# Editing a nanobody against an ArnR1-like winged helix-turn-helix protein

The target is an ArnR1-like winged helix-turn-helix domain-containing protein from a Nitrososphaeraceae archaeon: MEVPGKHVKIIRHRGPHRENYEIVNDILQFVASKYNCNRAEVTFAASLTYGQQKRYMGFLTHMGLILISSESDYFKGYEISQLGRKYLQVFAEIEDDLRPAG

The starting binder is a nanobody of 122 residues: QVQLQESGGGLVQAGGSLRLSCAASGSGFIFPSMGWYRQAPGKEREFVATIDLVGSTSYADSVKGRFTISRDNAKNTVYLQMNSLKPEDTAVYYCAVSAFNPRDIFNPKTYWGQGTQVTVSS

Computed backbone of the complex, before any changes:
């Protein structure tokens, strides 16, 4: 990787690198905020790549953190489960404990 | 680290009752499922009962109607109320919990207690 323009700082904006638990938190925050949201809405709100969308939506459904609230040939809607709400609660407690005081 | 503290075992007459408790601890851990297994001398460990976070339960046929599993989610504690005890209920009872931490959600694990002896005399 080259650093072109070392004497002139060119800020190339890149998407944030997120840990798995941050991606899960972002997904669950959105699914909790909008009943019966669809996969495209989740993908946009949580800034998911295609690979992340497949991996995480499948995993979260399998583990029971999100539930399918409605489904047809053309639509699949999601809602958060009680386990998903517990995840958000614990994540917030852990994140708050790790927050730098200054 | 997840740690399990079991209590409530002992010696009881047939027809009697005991209540087992198991408190799960571990900073940042979530316990989706908690339950009880038992092992009599010379036998394989067998399922007794399980309960999930929303209170949905399952029981082995041999204990259905006599044992009641419950949980206190605020204390991460699971209970097994054992009524109408029979000598064949004599075993070491093990608490089992599934657990994950949000930081390691792809790696949930099952944790086992040390076991508590239940002896039912005739």

The site is mostly helical, with a hydrophobic surface that includes target Phe59, Met63, Leu83, Tyr87, Val90 and Ile94. The nanobody meets it mainly through CDR3, with further contacts from CDR1 and CDR2. Numbering is sequential along each chain and follows no antibody scheme.

All structures and outcomes here come from computation, and none has been measured. Each design is made from, and compared with, the best so far, called the template.

## Design 1: R103G and I105T

What happens when two CDR3 side chains shrink together?

Result: The predicted effect of R103G with I105T is strongly negative. In the template, binder Arg103 lies against target Tyr21 and Leu98, and binder Ile105 against target Val24, Phe59 and Tyr87. The edited nanobody cannot be placed reliably. Lost nonpolar surface is a plausible cause, though neither edit is tested alone.

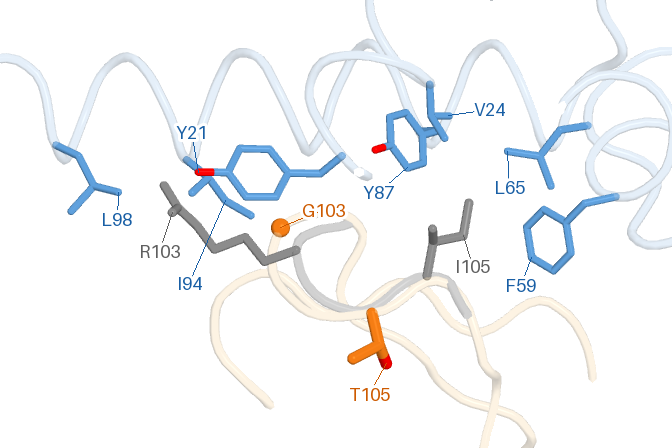
R103G and I105T laid onto the template's pose near target Tyr21, Phe59, Tyr87 and Leu98, with old side chains gray, new ones orange and target residues blue. Each close-up shows one of several predicted models, with close polar atoms joined by dashes; only those that persist from model to model count as bonds in the text.

## Design 2: I30F

How does an aromatic ring fare at position 30 of CDR1?

Result: I30F has a large negative predicted effect. Binder Ile30 rests on target Lys86, Tyr87 and Val90, while phenylalanine leaves the complex without a dependable arrangement. Both residues are hydrophobic, so size or shape probably matters here.

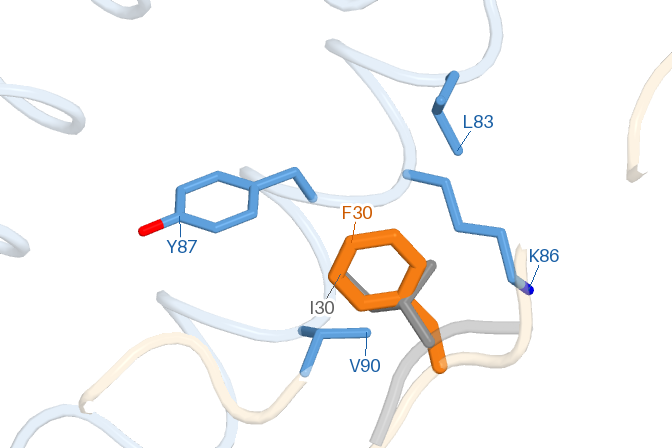
I30F beside target Leu83, Lys86, Tyr87 and Val90.

## Design 3: I30F and I105Y

What if that ring comes with a tyrosine in CDR3?

Result: For I30F with I105Y, the prediction is strongly negative. Both replaced isoleucines touch target Tyr87 in the template, and no trustworthy binding mode emerges without them. Since I30F alone does similar damage, the tyrosine's own contribution is unknown.

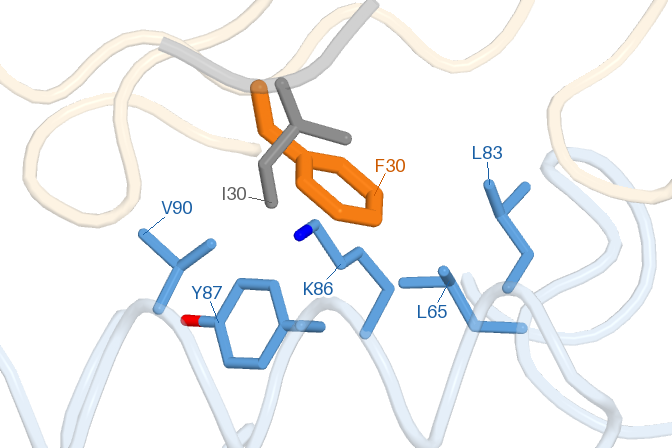
I30F among target Leu65, Leu83, Lys86, Tyr87 and Val90.

## Design 4: V54D

What follows from exchanging a CDR2 valine for an acid?

Result: The predicted effect of V54D is positive, and this design becomes the template. Binder Val54 sits against target Gln82, whereas Asp54 only grazes it. Binder Phe100 also loses contact with target Leu83. A short, charged side chain may suit a polar edge of the site, but the contacts do not explain the gain.

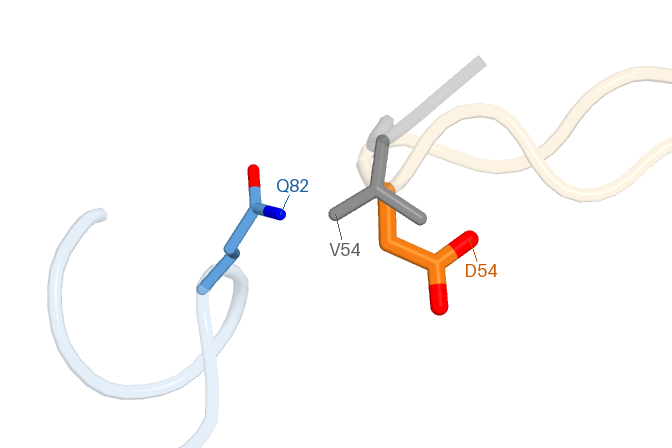
V54D next to target Gln82.

## Design 5: P102W and F106Q

How does CDR3 respond to gaining an aromatic residue at one position and giving one up at another?

Result: P102W with F106Q is strongly negative in the prediction, and the nanobody sits differently. Binder Pro102 covers target Tyr87, Val90 and Ile94, but Trp102 merely brushes target Phe59. Binder Phe106 spans target Asn20, Arg55, Tyr56 and Phe59, of which Gln106 keeps only Asn20, with a hydrogen bond. That bond seems a poor exchange for the lost packing.

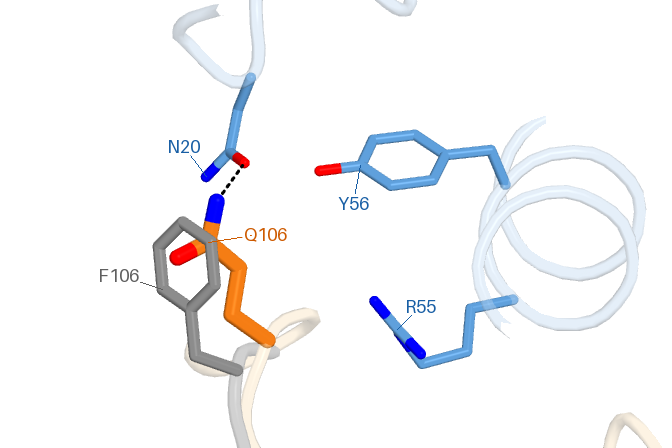
F106Q near target Asn20, Arg55 and Tyr56, with the old binder laid onto the new pose.

## Design 6: D54E and F100W

What do a longer acid in CDR2 and a larger ring in CDR3 do?

Result: Together, D54E and F100W have a strongly negative predicted effect. Binder Glu54 lies more fully against target Gln82 than Asp54 does and hydrogen-bonds to its backbone. Binder Trp100 keeps the phenylalanine's contact with target Tyr87 and adds Leu65 and Leu83. These gains leave the outcome unexplained: more contact need not mean a better design.

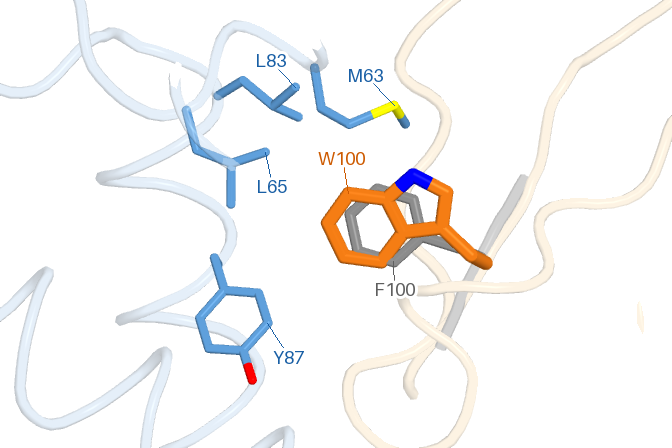
F100W beside target Met63, Leu65, Leu83 and Tyr87.

## Design 7: N101S and P102I

What comes of placing serine and isoleucine side by side in CDR3?

Result: N101S with P102I has a positive predicted effect, and both join V54D in the template. Binder Asn101 grazes target Ile94, while Ser101 has no stable contact. Binder Ile102 keeps the proline's contacts with target Tyr87, Val90 and Ile94, adds Phe91 and makes a backbone hydrogen bond to Tyr87. Binder Ile105 also reaches target Leu65.

Isoleucine may fill this hydrophobic patch better, and removing proline frees the backbone, but the edits are not tested separately.

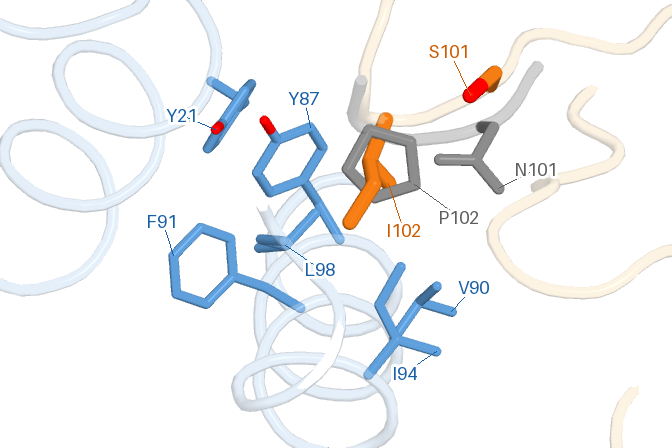
N101S and P102I near target Tyr87, Val90, Phe91 and Ile94.

## Design 8: F100M

How does a flexible side chain compare with the ring at position 100?

Result: The predicted effect of F100M is neutral, so the template stays. Binder Phe100 now touches target Met63, Leu83 and Tyr87, whereas Met100 touches Met63 and Leu65. Binder Ile30 picks up target Leu83, and binder Ile105 lets go of target Leu65. The hydrophobic contacts appear to be traded evenly.

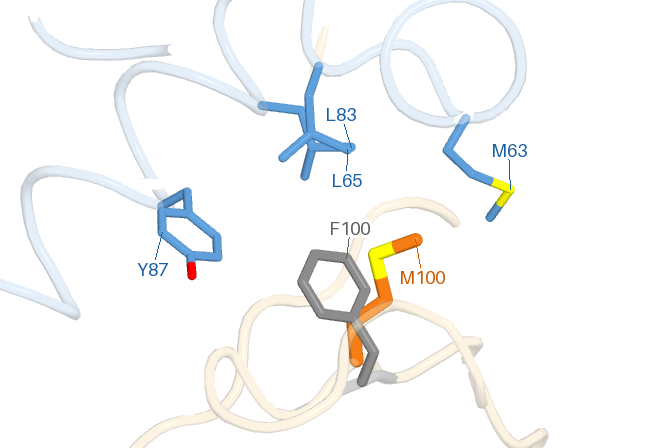
F100M among target Met63, Leu65, Leu83 and Tyr87.

## Design 9: D54Q

What if the CDR2 aspartate becomes a longer, neutral amide?

Result: D54Q comes out negative in the prediction. Binder Gln54 settles against target Gln82, which Asp54 hardly reaches, while binder Leu53 loses its own contact with Gln82. The longer side chain may displace its neighbour, or the lost charge may matter.

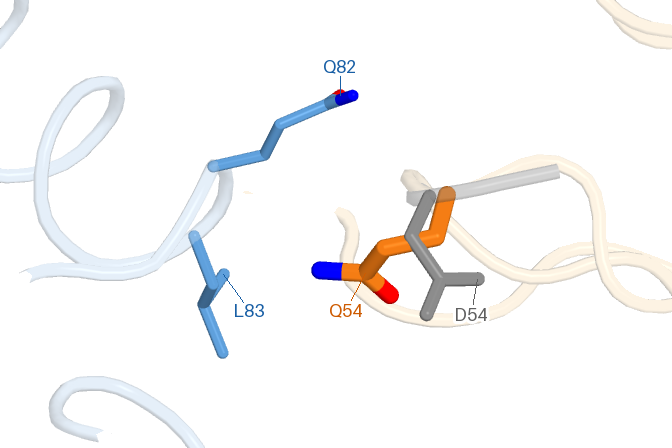
D54Q beside target Gln82 and Leu83.

## Design 10: S33G and F100M

How does methionine at position 100 fare alongside a glycine in CDR1?

Result: S33G with F100M leaves the prediction about unchanged, and the template stays. Neither serine nor glycine at binder position 33 holds a target contact. Binder Met100 keeps only target Met63 of the phenylalanine's partners, and binder Ile30 and Ile105 shift contacts as in design 8. The glycine seems to add little.

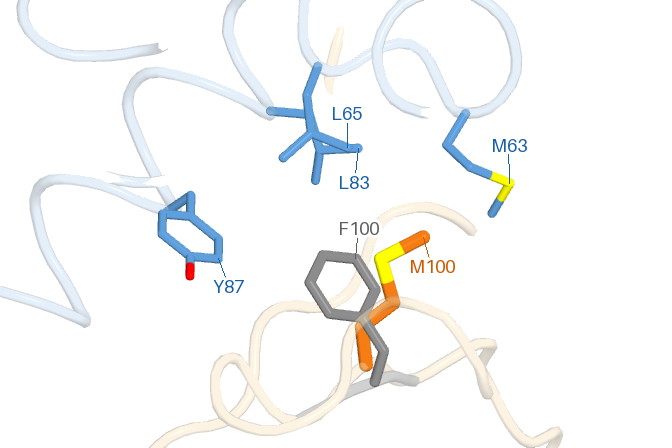
F100M near target Met63, Leu65, Leu83 and Tyr87.

## Design 11: D54S and I102M

What is the effect of serine at position 54 and an unbranched side chain at 102?

Result: A large negative predicted effect follows from D54S with I102M. Binder Ser54, like aspartate, only skims target Gln82. Binder Met102 keeps target Tyr87, Val90 and Phe91, but trades Ile94 for Leu98 and lacks the backbone hydrogen bond. Binder Leu53 loses target Gln82 and Lys86, and binder Ile105 swaps target Leu65 for Asn20. Either the missing charge or the changed shape could be responsible.

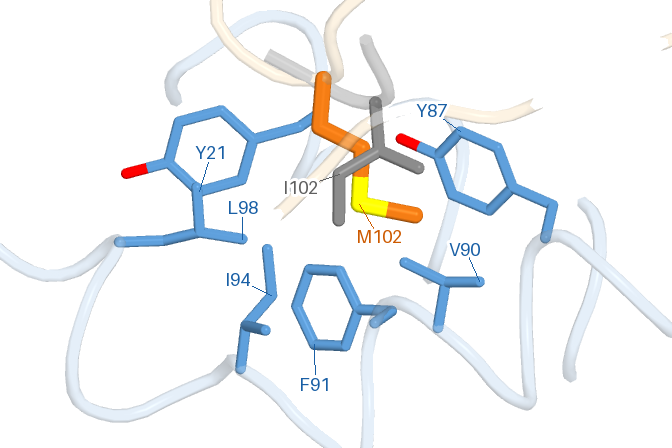
I102M near target Tyr87, Val90, Phe91, Ile94 and Leu98.

## Design 12: I102E and I105M

What happens when the CDR3 isoleucines become glutamate and methionine?

Result: The predicted effect of I102E with I105M is strongly negative. Binder Ile102 occupies the patch around target Val90 and Phe91, and binder Ile105 touches target Val24, Phe59, Leu65 and Tyr87. After the edits, the nanobody's placement is uncertain. Burying a charge among nonpolar residues is a likely cost, though methionine may contribute.

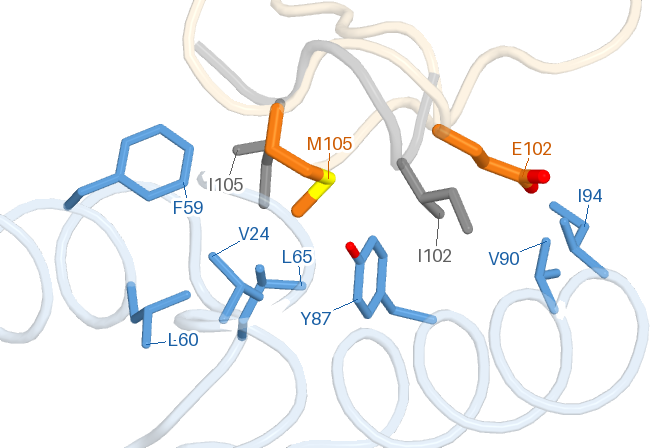
I102E and I105M with target Val24, Phe59, Tyr87, Val90 and Ile94.

## Design 13: F100W and R103N

How does tryptophan at position 100 combine with asparagine at 103?

Result: F100W with R103N gives a strongly negative prediction. Binder Trp100 keeps target Met63 and Leu83 but exchanges Tyr87 for Leu65. Binder Arg103 lies along target Leu98 and hydrogen-bonds to the backbone of Asp97, whereas the shorter Asn103 touches only target Tyr21. Both designs with Trp100 fare badly, which suggests excess bulk, but each carries a second edit.

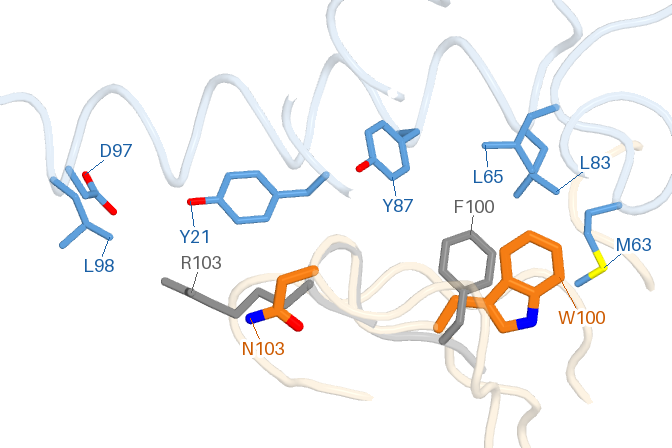
F100W and R103N near target Tyr21, Met63, Leu83, Asp97 and Leu98.

## Design 14: F106W

What does a larger ring do at position 106?

Result: F106W is neutral in its predicted effect and is not kept. Binder Trp106 retains target Arg55, Tyr56 and Phe59 but loses Asn20. Elsewhere, binder Asn73 gains a backbone hydrogen bond to target Lys86, and binder Ile105 loses target Val24. Either ring apparently serves on this surface.

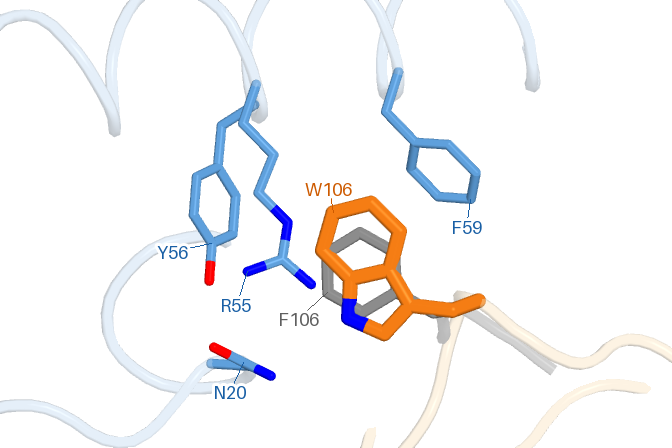
F106W beside target Asn20, Arg55, Tyr56 and Phe59.

## Design 15: I105F and F106P

What if the phenylalanine moves back one position and proline takes its place?

Result: The prediction for I105F with F106P is strongly negative. Binder Phe105 keeps target Val24 and Phe59 and adds Tyr56, but gives up Leu65 and Tyr87. Binder Pro106 has no lasting target contact. A ring at 105 seems unable to stand in for one at 106, and proline may also distort the loop.

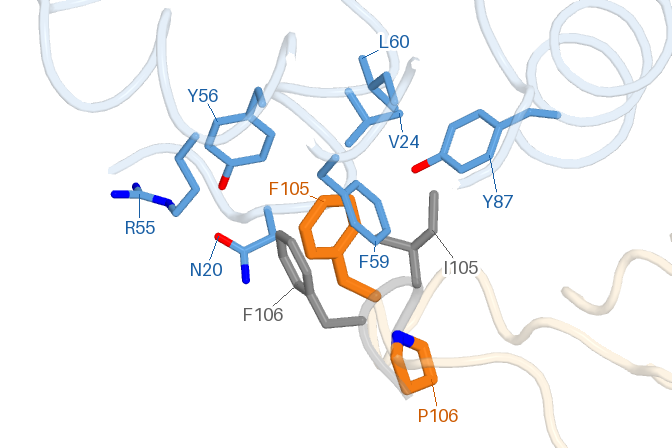
I105F and F106P near target Val24, Arg55, Tyr56, Phe59 and Tyr87.

## Design 16: F31W and F100M

How does methionine at position 100 fare alongside a tryptophan in CDR1?

Result: F31W with F100M has a positive predicted effect, and both enter the template. Binder Phe31 has no stable target contact, while Trp31 lightly touches target Leu83. Binder Met100 meets target Phe59, Met63 and Leu65 in place of Met63, Leu83 and Tyr87. Binder Ile30 gains target Leu83, and binder Ile105 loses target Val24 and Leu65.

Because F100M alone is neutral, the gain points to Trp31, by itself or with methionine. Its faint contact explains little, so it may act by positioning the loops.

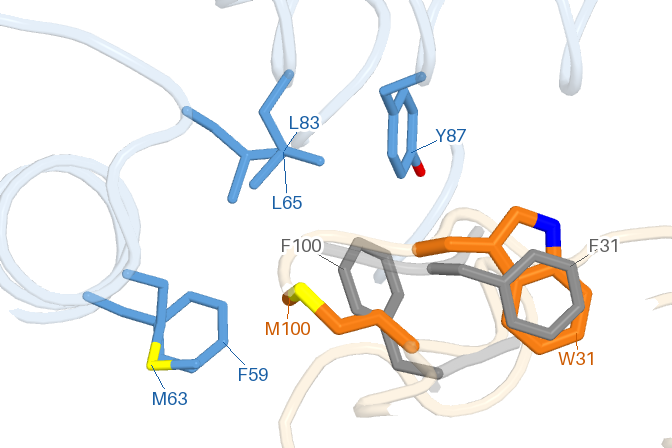
F31W and F100M near target Phe59, Met63, Leu65, Leu83 and Tyr87.

## The final design and what the target wants

Design 16 is the best overall, with a confidently modelled interface and a large predicted improvement over the start. It carries F31W, V54D, F100M, N101S and P102I: QVQLQESGGGLVQAGGSLRLSCAASGSGFIWPSMGWYRQAPGKEREFVATIDLDGSTSYADSVKGRFTISRDNAKNTVYLQMNSLKPEDTAVYYCAVSAMSIRDIFNPKTYWGQGTQVTVSS

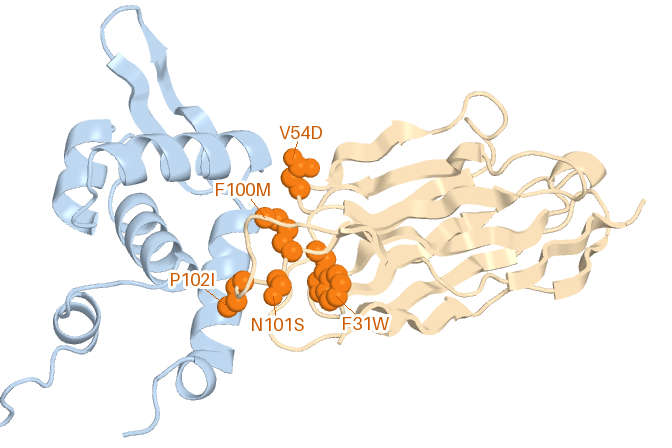
The final complex, with the target pale blue, the binder pale orange and side chains that differ from the start as orange spheres.

The predictions favor a largely hydrophobic CDR3 with closely fitting side chains. They favor isoleucine at binder position 102, against target Tyr87, Val90, Phe91, Ile94 and Leu98, and an aromatic ring at 106, against target Arg55, Tyr56 and Phe59. Binder position 100 accepts phenylalanine or methionine near target Met63, and the best design pairs methionine with binder Trp31. Binder Ile105, on target Phe59 and Tyr87, and binder Arg103, on target Leu98, appear worth keeping, although they are only replaced in paired edits.

Outside CDR3, the predictions favor isoleucine over phenylalanine at binder position 30, and aspartate over valine or glutamine at 54. Binder Pro32, Leu53 and Pro108 complete the interface and remain untested. On the weaker evidence of paired edits, the predictions argue against tryptophan at 100 or 102, methionine or a negative charge at 102, and loss of the ring at 106.